The nanobody covers a mostly helical surface of the GpW protein, where a patch of leucines and alanines lies beside a row of charged side chains, with strands along one edge.

Target sequence: MTIEKLKAQLDALRAARYSGMLTVKAGDKWLTYKSDAELQAALQDLEREIANAEGRRPARRIRVYASKGL

Starting nanobody: QVQLQESGGGLVQPGGSLRLSCAASGRILSIRSVSWFRQAPGKEREFVATAVFALGLTFYADSVQGRFTVSRDNAKNTVYLQMNSLKPEDTAVYYCAIYIQLLDGSKYQYWGQGTQVTVSS

Computed backbone of the complex, before any changes:
């Protein structure tokens, strides 16, 4: 899965969470969480790892964040 | 409080396989995610692979897609990088970066010290 597809997956999971869903599709699998807090923790893990992968792009760290509305 | 033991590197011929391990010891509740990075001499550290275990999602750099696989063994508090069809350009020091939740609920990221992988032509 590319990083752009991973970001699209994150957006889809956030939308499902906003709808109050605890059963969501992640990649090819349906996953059920006990609570919204557990789903949120899982999404935070994904956010963290996307940021880590993007932070490895040389020469554009700080300026890229600023120009993308951070 | 948490100690990491990296292993599984070494010298291998092109086309060969290695499995890198990053084992955590301590008061660990779960391994939440792992990222693998590598750095060849004179080059910048580059992203290799990530797994987010609570979502069952994995992501790989294009250069390793289809050849490398990330996994974990929860009983051993260990994450793995299975490397198949190795090429000379895979020669680098490989680092694991694992995100761990401790028994008290706190969460921290830990970096391994690096494991040399050499693929000789």
């Amino acid at each position: 899965m590319t990083i752009e597809k991973l970001k699209a997956q994150l957006d889809a999971l956030r939308a499902a969470r906003y709808s109050g869903m605890l059963t969501v599709k992640a990649g090819d699998k349906w996953l059920t969480y006990k609570s919204d807090a557990e789903l949120q923790a899982a999404l935070q893990d994904l956010e963290r790892e996307i940021a880590n992968a993007e932070g490895r792009r040389p020469a554009r760290r700080i300026r890229v964040y600023a120009s993308k509305g951070l | 409080q948490v100690q990491l033991q990296e292993s599984g590197g070494g010298l291998v011929q092109p086309g060969g396989s290695l499995r890198l391990s990053c084992a955590a010891s301590g008061r660990i509740l779960s391994i939440r995610s792992v990222s693998w990075f590598r750095q060849a001499p004179g080059k910048e550290r580059e992203f290799v692979a990530t797994a987010v275990f609570a979502l069952g999602l994995t992501f790989y750099a294009d250069s390793v897609q289809g050849r490398f696989t990330v996994s974990r063994d929860n009983a051993k508090n260990t994450v793995y990088l299975q490397m198949n069809s190795l090429k000379p350009e895979d020669t680098a020091v490989y680092y694991c970066a694992i995100y761990i939740q401790l028994l008290d609920g706190s969460k921290y990221q830990y970096w391994g010290q690096g494991t040399q992988v050499t693929v000789s032509s």

At the outset, the binder's CDR2 loop lays Val52, Leu55, Leu57 and Phe59 across the nonpolar patch. CDR1 faces target Asp45 and Glu49, and Tyr99 of CDR3 rests against target Arg48. Residues are numbered sequentially along each chain, with no antibody scheme.

All structures and effects described here come from computational prediction, not measurement. Each mutant is built on and compared with the parent sequence, the best design up to that point.

## Mutant 1

Leu55Asp and Phe59Ile, both in CDR2, are together predicted to be very harmful. In the parent sequence, Leu55 nestles among target Leu13, Ala26, Ala42 and Leu46, while Phe59 covers target Met1, Ile3 and Leu6. The mutant cannot be placed reliably. Burying a carboxylate among nonpolar groups is a likely cost, though losing the aromatic ring may also matter.

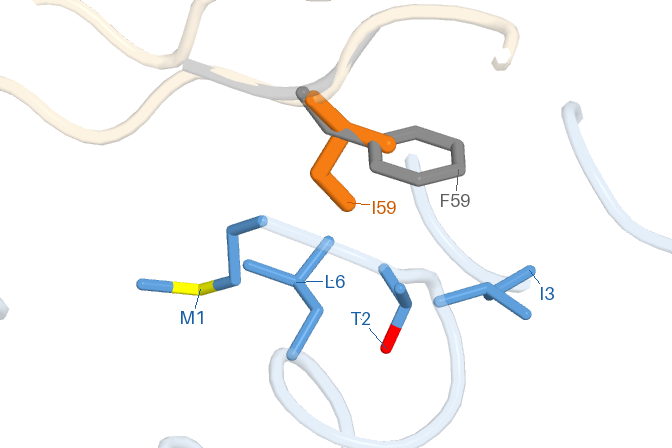
Phe59Ile is overlaid on the parent pose near target Met1, Ile3 and Leu6, with the old side chain gray, the new one orange and target residues blue. The close-ups each come from a single predicted structure, whose polar contacts are dashed; the discussion ignores those that don't recur across predictions.

## Mutant 2

Pairing Arg32His in CDR1 with Leu57Phe in CDR2 is predicted to diminish binding sharply. Binder Arg32 forms a salt bridge with target Asp45, which a shorter, mostly neutral histidine would struggle to keep. Binder Leu57 lies against target Ala26 and Leu46, where a rigid ring may fit poorly. No dependable complex emerges to test either idea.

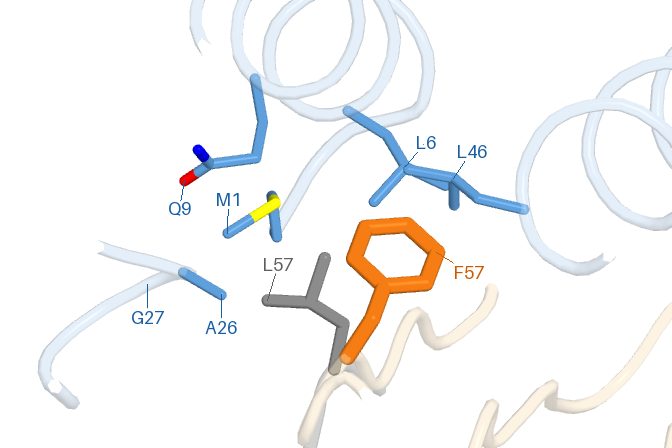
Leu57Phe is superimposed on the parent pose beside target Leu6, Gln9, Ala26 and Leu46.

## Mutant 3

With Ser33Gly in CDR1 and Tyr99Met in CDR3, predicted binding is greatly diminished. Glycine removes the hydroxyl from a position that hydrogen-bonds to target Glu49, and methionine replaces the flat ring resting on target Arg48. Either loss could be responsible, and the mutant's own contacts remain uncertain.

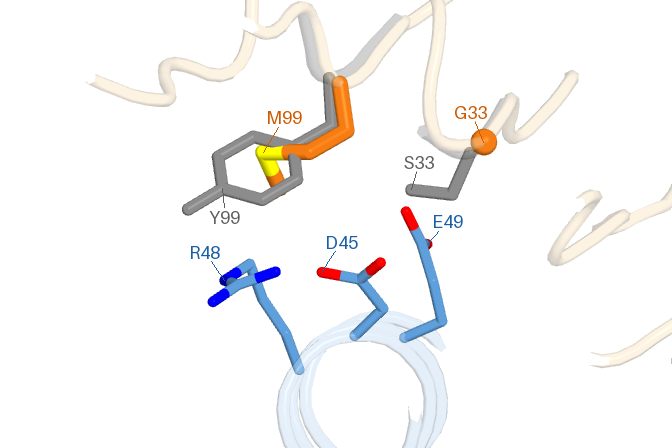
Tyr99Met and Ser33Gly are mapped onto the parent pose with target Asp45, Arg48 and Glu49.

## Mutant 4

Gly56Glu in CDR2 and Ser106Arg in CDR3 are together predicted to boost binding. Neither original residue has a lasting contact with the target. The new Glu56 reaches the strands at the edge of the site, lying against target Leu31 and forming a salt bridge with target Lys29. Binder Arg106 finds no consistent partner, so the glutamate is the likelier contributor, although it is not tested alone. Both replacements enter the parent sequence.

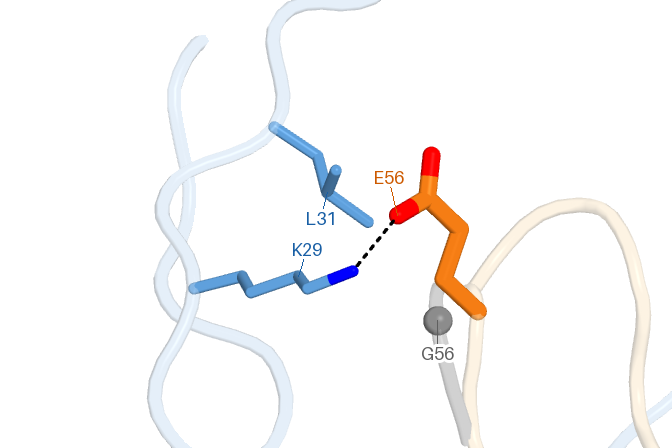
Gly56Glu is shown with target Lys29 and Leu31.

## Mutant 5

Ser35Ala in CDR1, combined with Leu55Ser, is predicted to do severe harm. Alanine cannot make the hydrogen bond from binder Ser35 to target Glu49, and a small, polar serine at 55 would leave the patch around target Leu13 and Leu46 poorly covered. These are inferences from the parent, since the mutant has no clear binding mode.

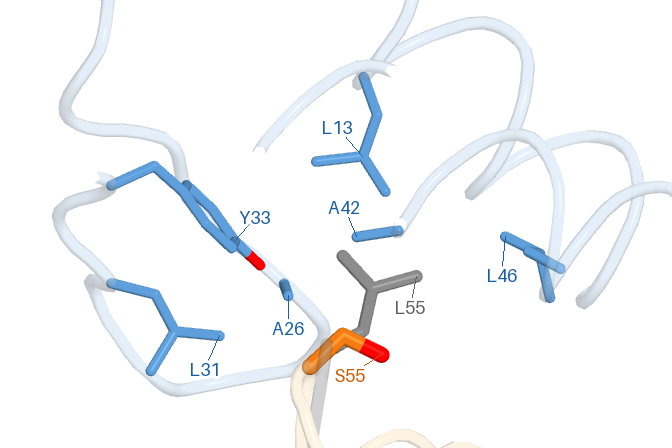
Leu55Ser is set on the parent pose among target Leu13, Ala26, Ala42 and Leu46.

## Mutant 6

The replacements Arg32Phe and Phe59Tyr are predicted to be strongly harmful. Phenylalanine has no charge to pair with target Asp45, and tyrosine adds a hydroxyl to a ring that sits against nonpolar target Met1 and Leu6. No trustworthy arrangement results, but the missing salt bridge is a plausible cause shared with mutant 2.

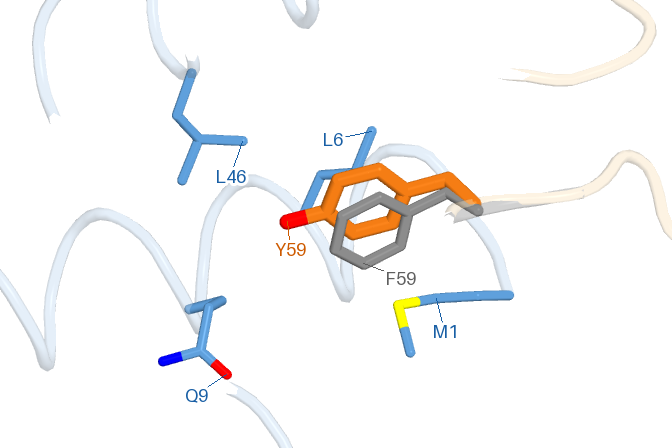
Phe59Tyr is overlaid on the parent pose near target Met1, Leu6, Gln9 and Leu46.

## Mutant 7

When Ser35Gly accompanies Ala54Glu in CDR2, binding is predicted to diminish steeply. Binder Ala54 touches target Ala42 and makes a backbone hydrogen bond to target Tyr33. A glutamate here may be too large, and could be repelled by nearby target Asp45. Glycine at 35 also gives up the hydrogen bond to target Glu49. The mutant's placement is too uncertain to separate these effects.

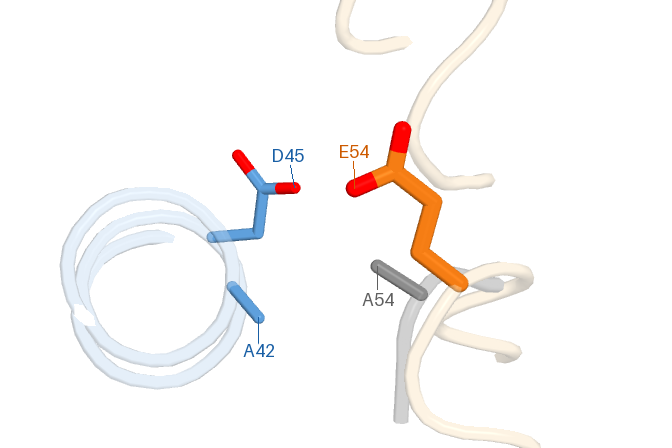
Ala54Glu is drawn on the parent pose next to target Ala42 and Asp45.

## Mutant 8

Leu57Phe, now with Tyr110Trp in CDR3, is predicted to be very harmful. Binder Leu57 touches target Gln9 and Ala26 in the current parent; phenylalanine keeps the first but trades the second for target Leu6. Binder Tyr110 only grazes target Arg63, whereas tryptophan rests on target Ile62, and binder Gln109 gains a hydrogen bond to target Asn52. These contacts do not explain the loss, though the recurrence of Leu57Phe from mutant 2 casts suspicion on it.

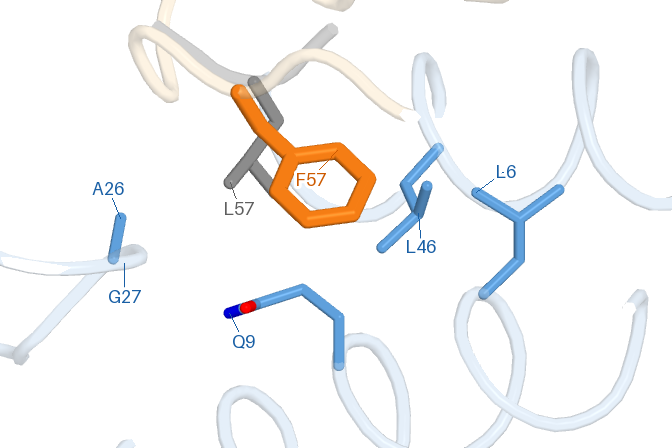
Leu57Phe appears with target Leu6, Gln9, Ala26 and Leu46.

## Mutant 9

Two CDR2 replacements, Thr50Lys and Leu55Phe, are predicted to diminish binding greatly. Binder Thr50 lightly brushes target Glu49, so lysine might seem a natural partner, but opposite charges help only if there is room to pair them. The long lysine, or the larger ring against target Leu13 and Leu46, may crowd the interface. The modelled complex is too unreliable to say which.

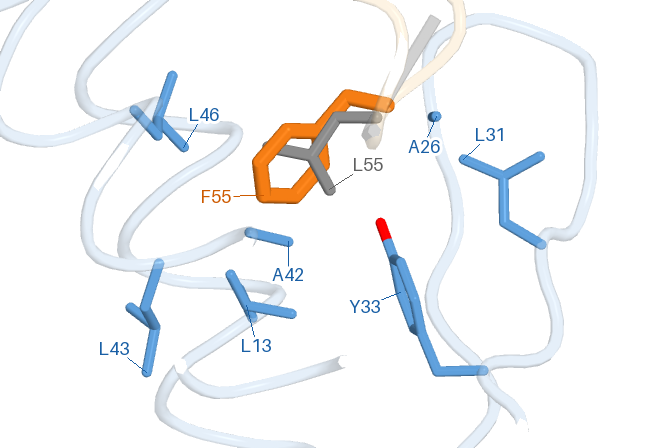
Leu55Phe is shown among target Leu13, Ala26, Tyr33, Ala42 and Leu46.

## Mutant 10

For Ser33Arg with Tyr99Trp, the predicted effect is severely harmful. In the parent sequence, Ser33 hydrogen-bonds to target Glu49 and Tyr99 lies against target Asp45 and Arg48. Both replacements add bulk over the same stretch of helix, and no convincing complex forms. Crowding may outweigh any attraction between arginine and the target's acids.

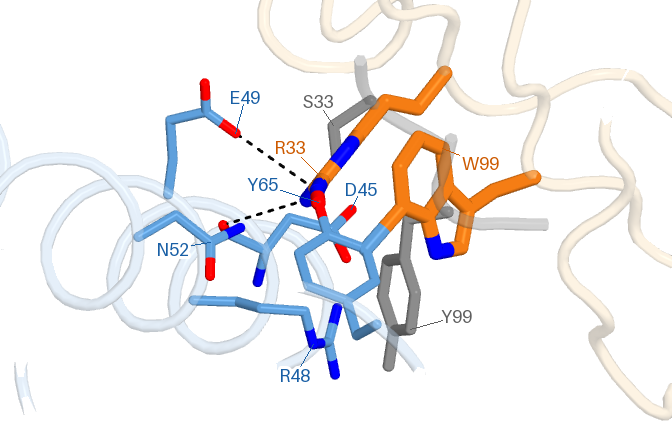
Ser33Arg and Tyr99Trp are drawn with target Asp45, Arg48, Glu49 and Asn52.

## Mutant 11

At the same positions, Ser33Thr and Tyr99Asn are predicted to diminish binding. Threonine keeps the hydrogen bond to target Glu49 and adds contact with target Asp45. Asparagine still touches target Arg48 and hydrogen-bonds to both it and Glu49, but lacks the tyrosine's contact with Asp45. New hydrogen bonds must compete with water, so they may not repay the loss of a broad aromatic surface.

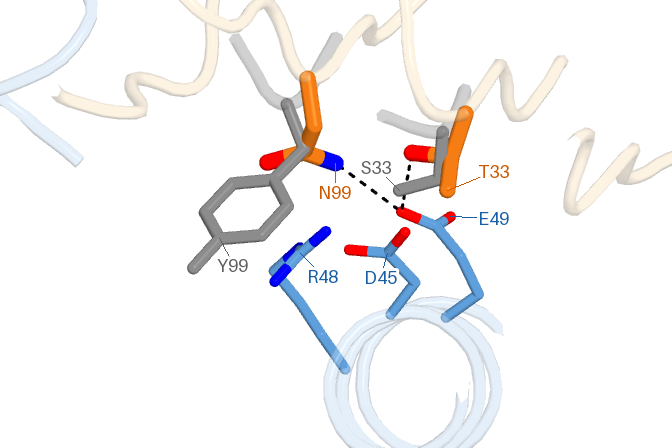
Tyr99Asn and Ser33Thr appear beside target Asp45, Arg48 and Glu49.

## Mutant 12

Combining Leu55Asp with Gln109Asn in CDR3 is predicted to be highly harmful. As in mutant 1, a charge takes the place of the leucine on the target's nonpolar patch, and the binder finds no well-defined position. Shortening binder Gln109 may also break its hydrogen bond to target Arg48.

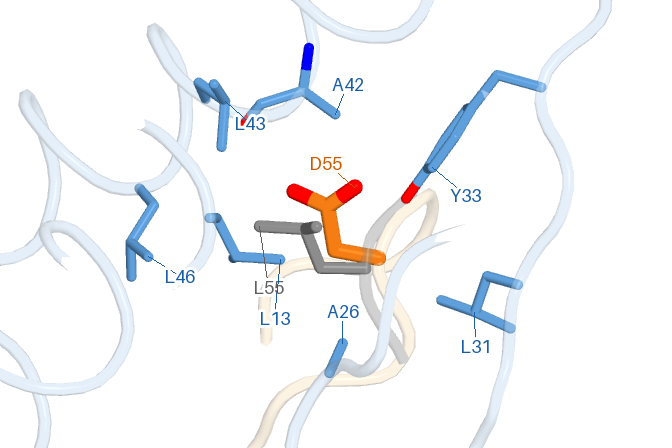
Leu55Asp is superimposed on the parent pose amid target Leu13, Ala26, Ala42 and Leu46.

## Mutant 13

Ser33Thr and its CDR1 neighbor Val34Ala are together predicted to be helpful. Threonine again keeps the hydrogen bond to target Glu49 while reaching target Asp45, and alanine gives up the valine's faint touch on Glu49. Elsewhere, binder Phe59 gains contact with target Glu49 and binder Tyr99 leaves target Asp45. The extra methyl at 33 may improve the fit, or the smaller residue at 34 may let the loop settle. In hindsight, Tyr99Asn looks the likelier liability in mutant 11. Thr33 and Ala34 join the parent sequence.

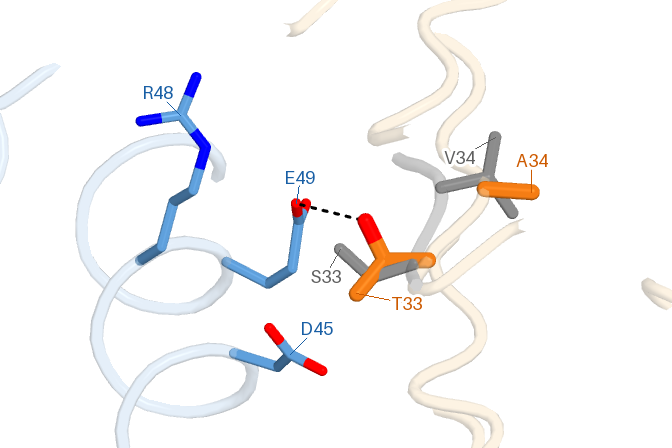
Ser33Thr and Val34Ala are shown with target Asp45, Arg48 and Glu49.

## Mutant 14

Leu55Phe with Phe59Thr is predicted to be harmful. Phenylalanine at 55 keeps the leucine's contacts with target Ala26, Ala42 and Leu46 and adds target Leu13, Tyr33, Leu39 and Leu43. Threonine at 59 retains target Leu6 but exchanges Glu49 for Thr2 and Ile3.

The surroundings adjust too: binder Thr50 and Thr58 gain hydrogen bonds to target Glu49 and Met1 respectively, while binder Glu56 leaves target Leu31 and binder Gln65 loses its bond to the Met1 backbone. The contacts offer no clear explanation, though strain at 55 or the missing ring at 59 could contribute.

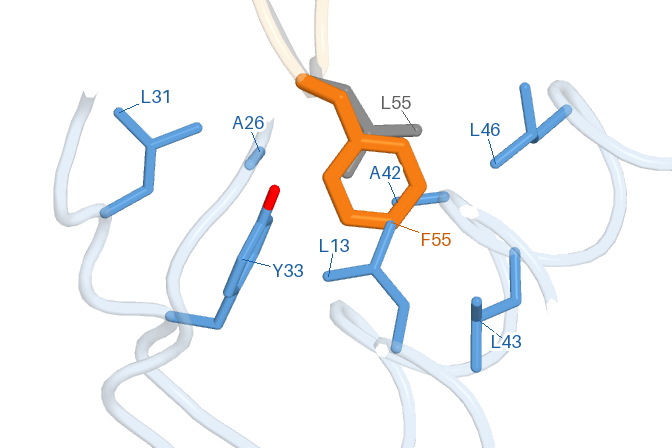
Leu55Phe is pictured with target Leu13, Ala26, Tyr33, Ala42, Leu43 and Leu46.

## Mutant 15

Introducing Thr33Arg along with Lys107Leu in CDR3 is predicted to diminish binding drastically. Binder Thr33 fits against target Asp45 and Glu49, whereas binder Lys107 only skims target Ala41 and Asp45. As in mutant 10, a design with arginine at 33 cannot be positioned with any certainty. This suggests limited room there, although losing the lysine's charge may play a part.

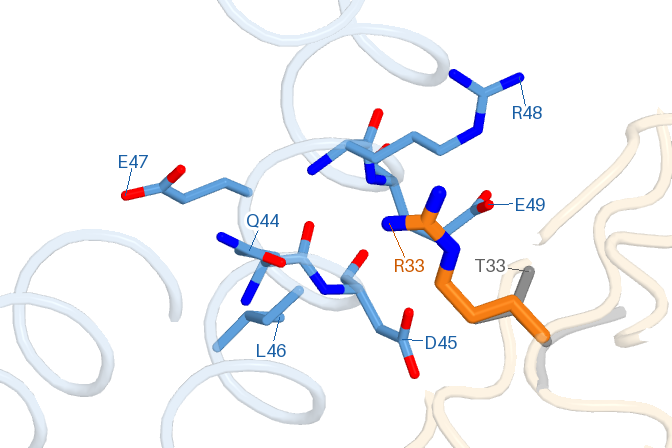
Thr33Arg is placed on the parent pose by target Asp45, Arg48 and Glu49.

## Mutant 16

Arg32His and Leu55Lys are jointly predicted to do great harm. Histidine probably forfeits the salt bridge to target Asp45, while lysine brings a charge to where leucine meets target Ala26, Ala42 and Leu46. No reliable structure is available, but the result fits the idea that this patch disfavors charge of either sign.

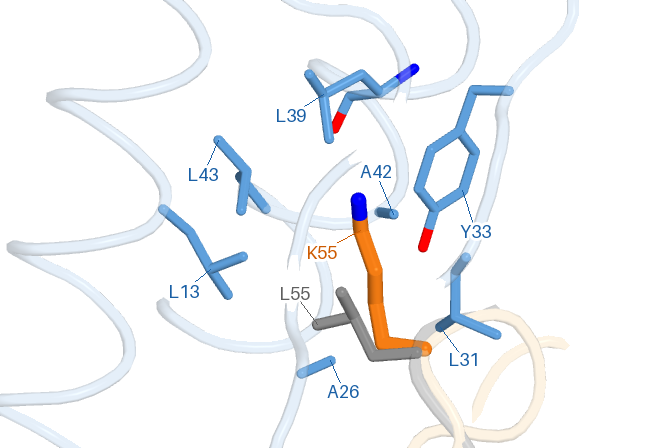
Leu55Lys is overlaid on the parent pose among target Leu13, Ala26, Tyr33 and Ala42.

## Mutant 17

Val52Leu in CDR2 and Gln109Glu in CDR3 are predicted to boost binding. Leucine keeps the valine's contacts with target Leu46 and Glu49 but not Asp45, and glutamate turns the hydrogen bond to target Arg48 into a salt bridge.

The binder also shifts on the target. Its framework Phe47 meets target Arg56 and its Leu57 meets target Gln9, while its Thr33 and Ser35 both lose their hydrogen bonds to target Glu49. The gain may come from the new charge pair, the altered seating or both. Both replacements are kept.

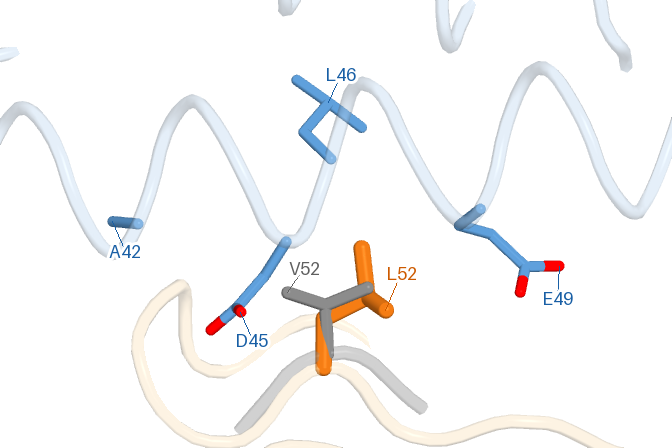
Val52Leu is shown with target Ala42, Asp45, Leu46 and Glu49.

## The resulting design

Mutant 17 is the best design overall and is predicted to bind far better than the starting nanobody. It carries Ser33Thr, Val34Ala, Val52Leu, Gly56Glu, Ser106Arg and Gln109Glu.

Final sequence: QVQLQESGGGLVQPGGSLRLSCAASGRILSIRTASWFRQAPGKEREFVATALFALELTFYADSVQGRFTVSRDNAKNTVYLQMNSLKPEDTAVYYCAIYIQLLDGRKYEYWGQGTQVTVSS

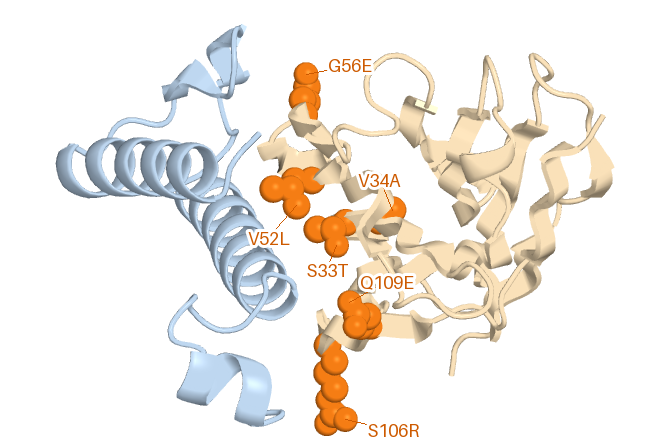
The whole final complex shows the target in pale blue and the binder in pale orange, with side chains that differ from the start as orange spheres.

## What GpW asks of a binder

The predictions favor a nonpolar CDR2 center: leucines at binder positions 52 and 55 against target Leu46, a small Ala54 against target Ala42, and Leu57 and Phe59 against target Gln9 and Leu6. Around it they favor complementary charges, with binder Arg32, Glu56 and Glu109 paired to target Asp45, Lys29 and Arg48 respectively. A compact residue such as threonine suits binder position 33, and tyrosine at 99 suits the face of target Arg48. The CDR1 hydrogen bonds to target Glu49 appear dispensable in the final arrangement.

Because replacements come in pairs, lessons about single positions remain inferences. Within that limit, the predictions argue against charged or small polar residues at binder position 55, phenylalanine at 55 or 57, long charged side chains at 33, 50 or 54, and giving up Arg32, Phe59 or Tyr99.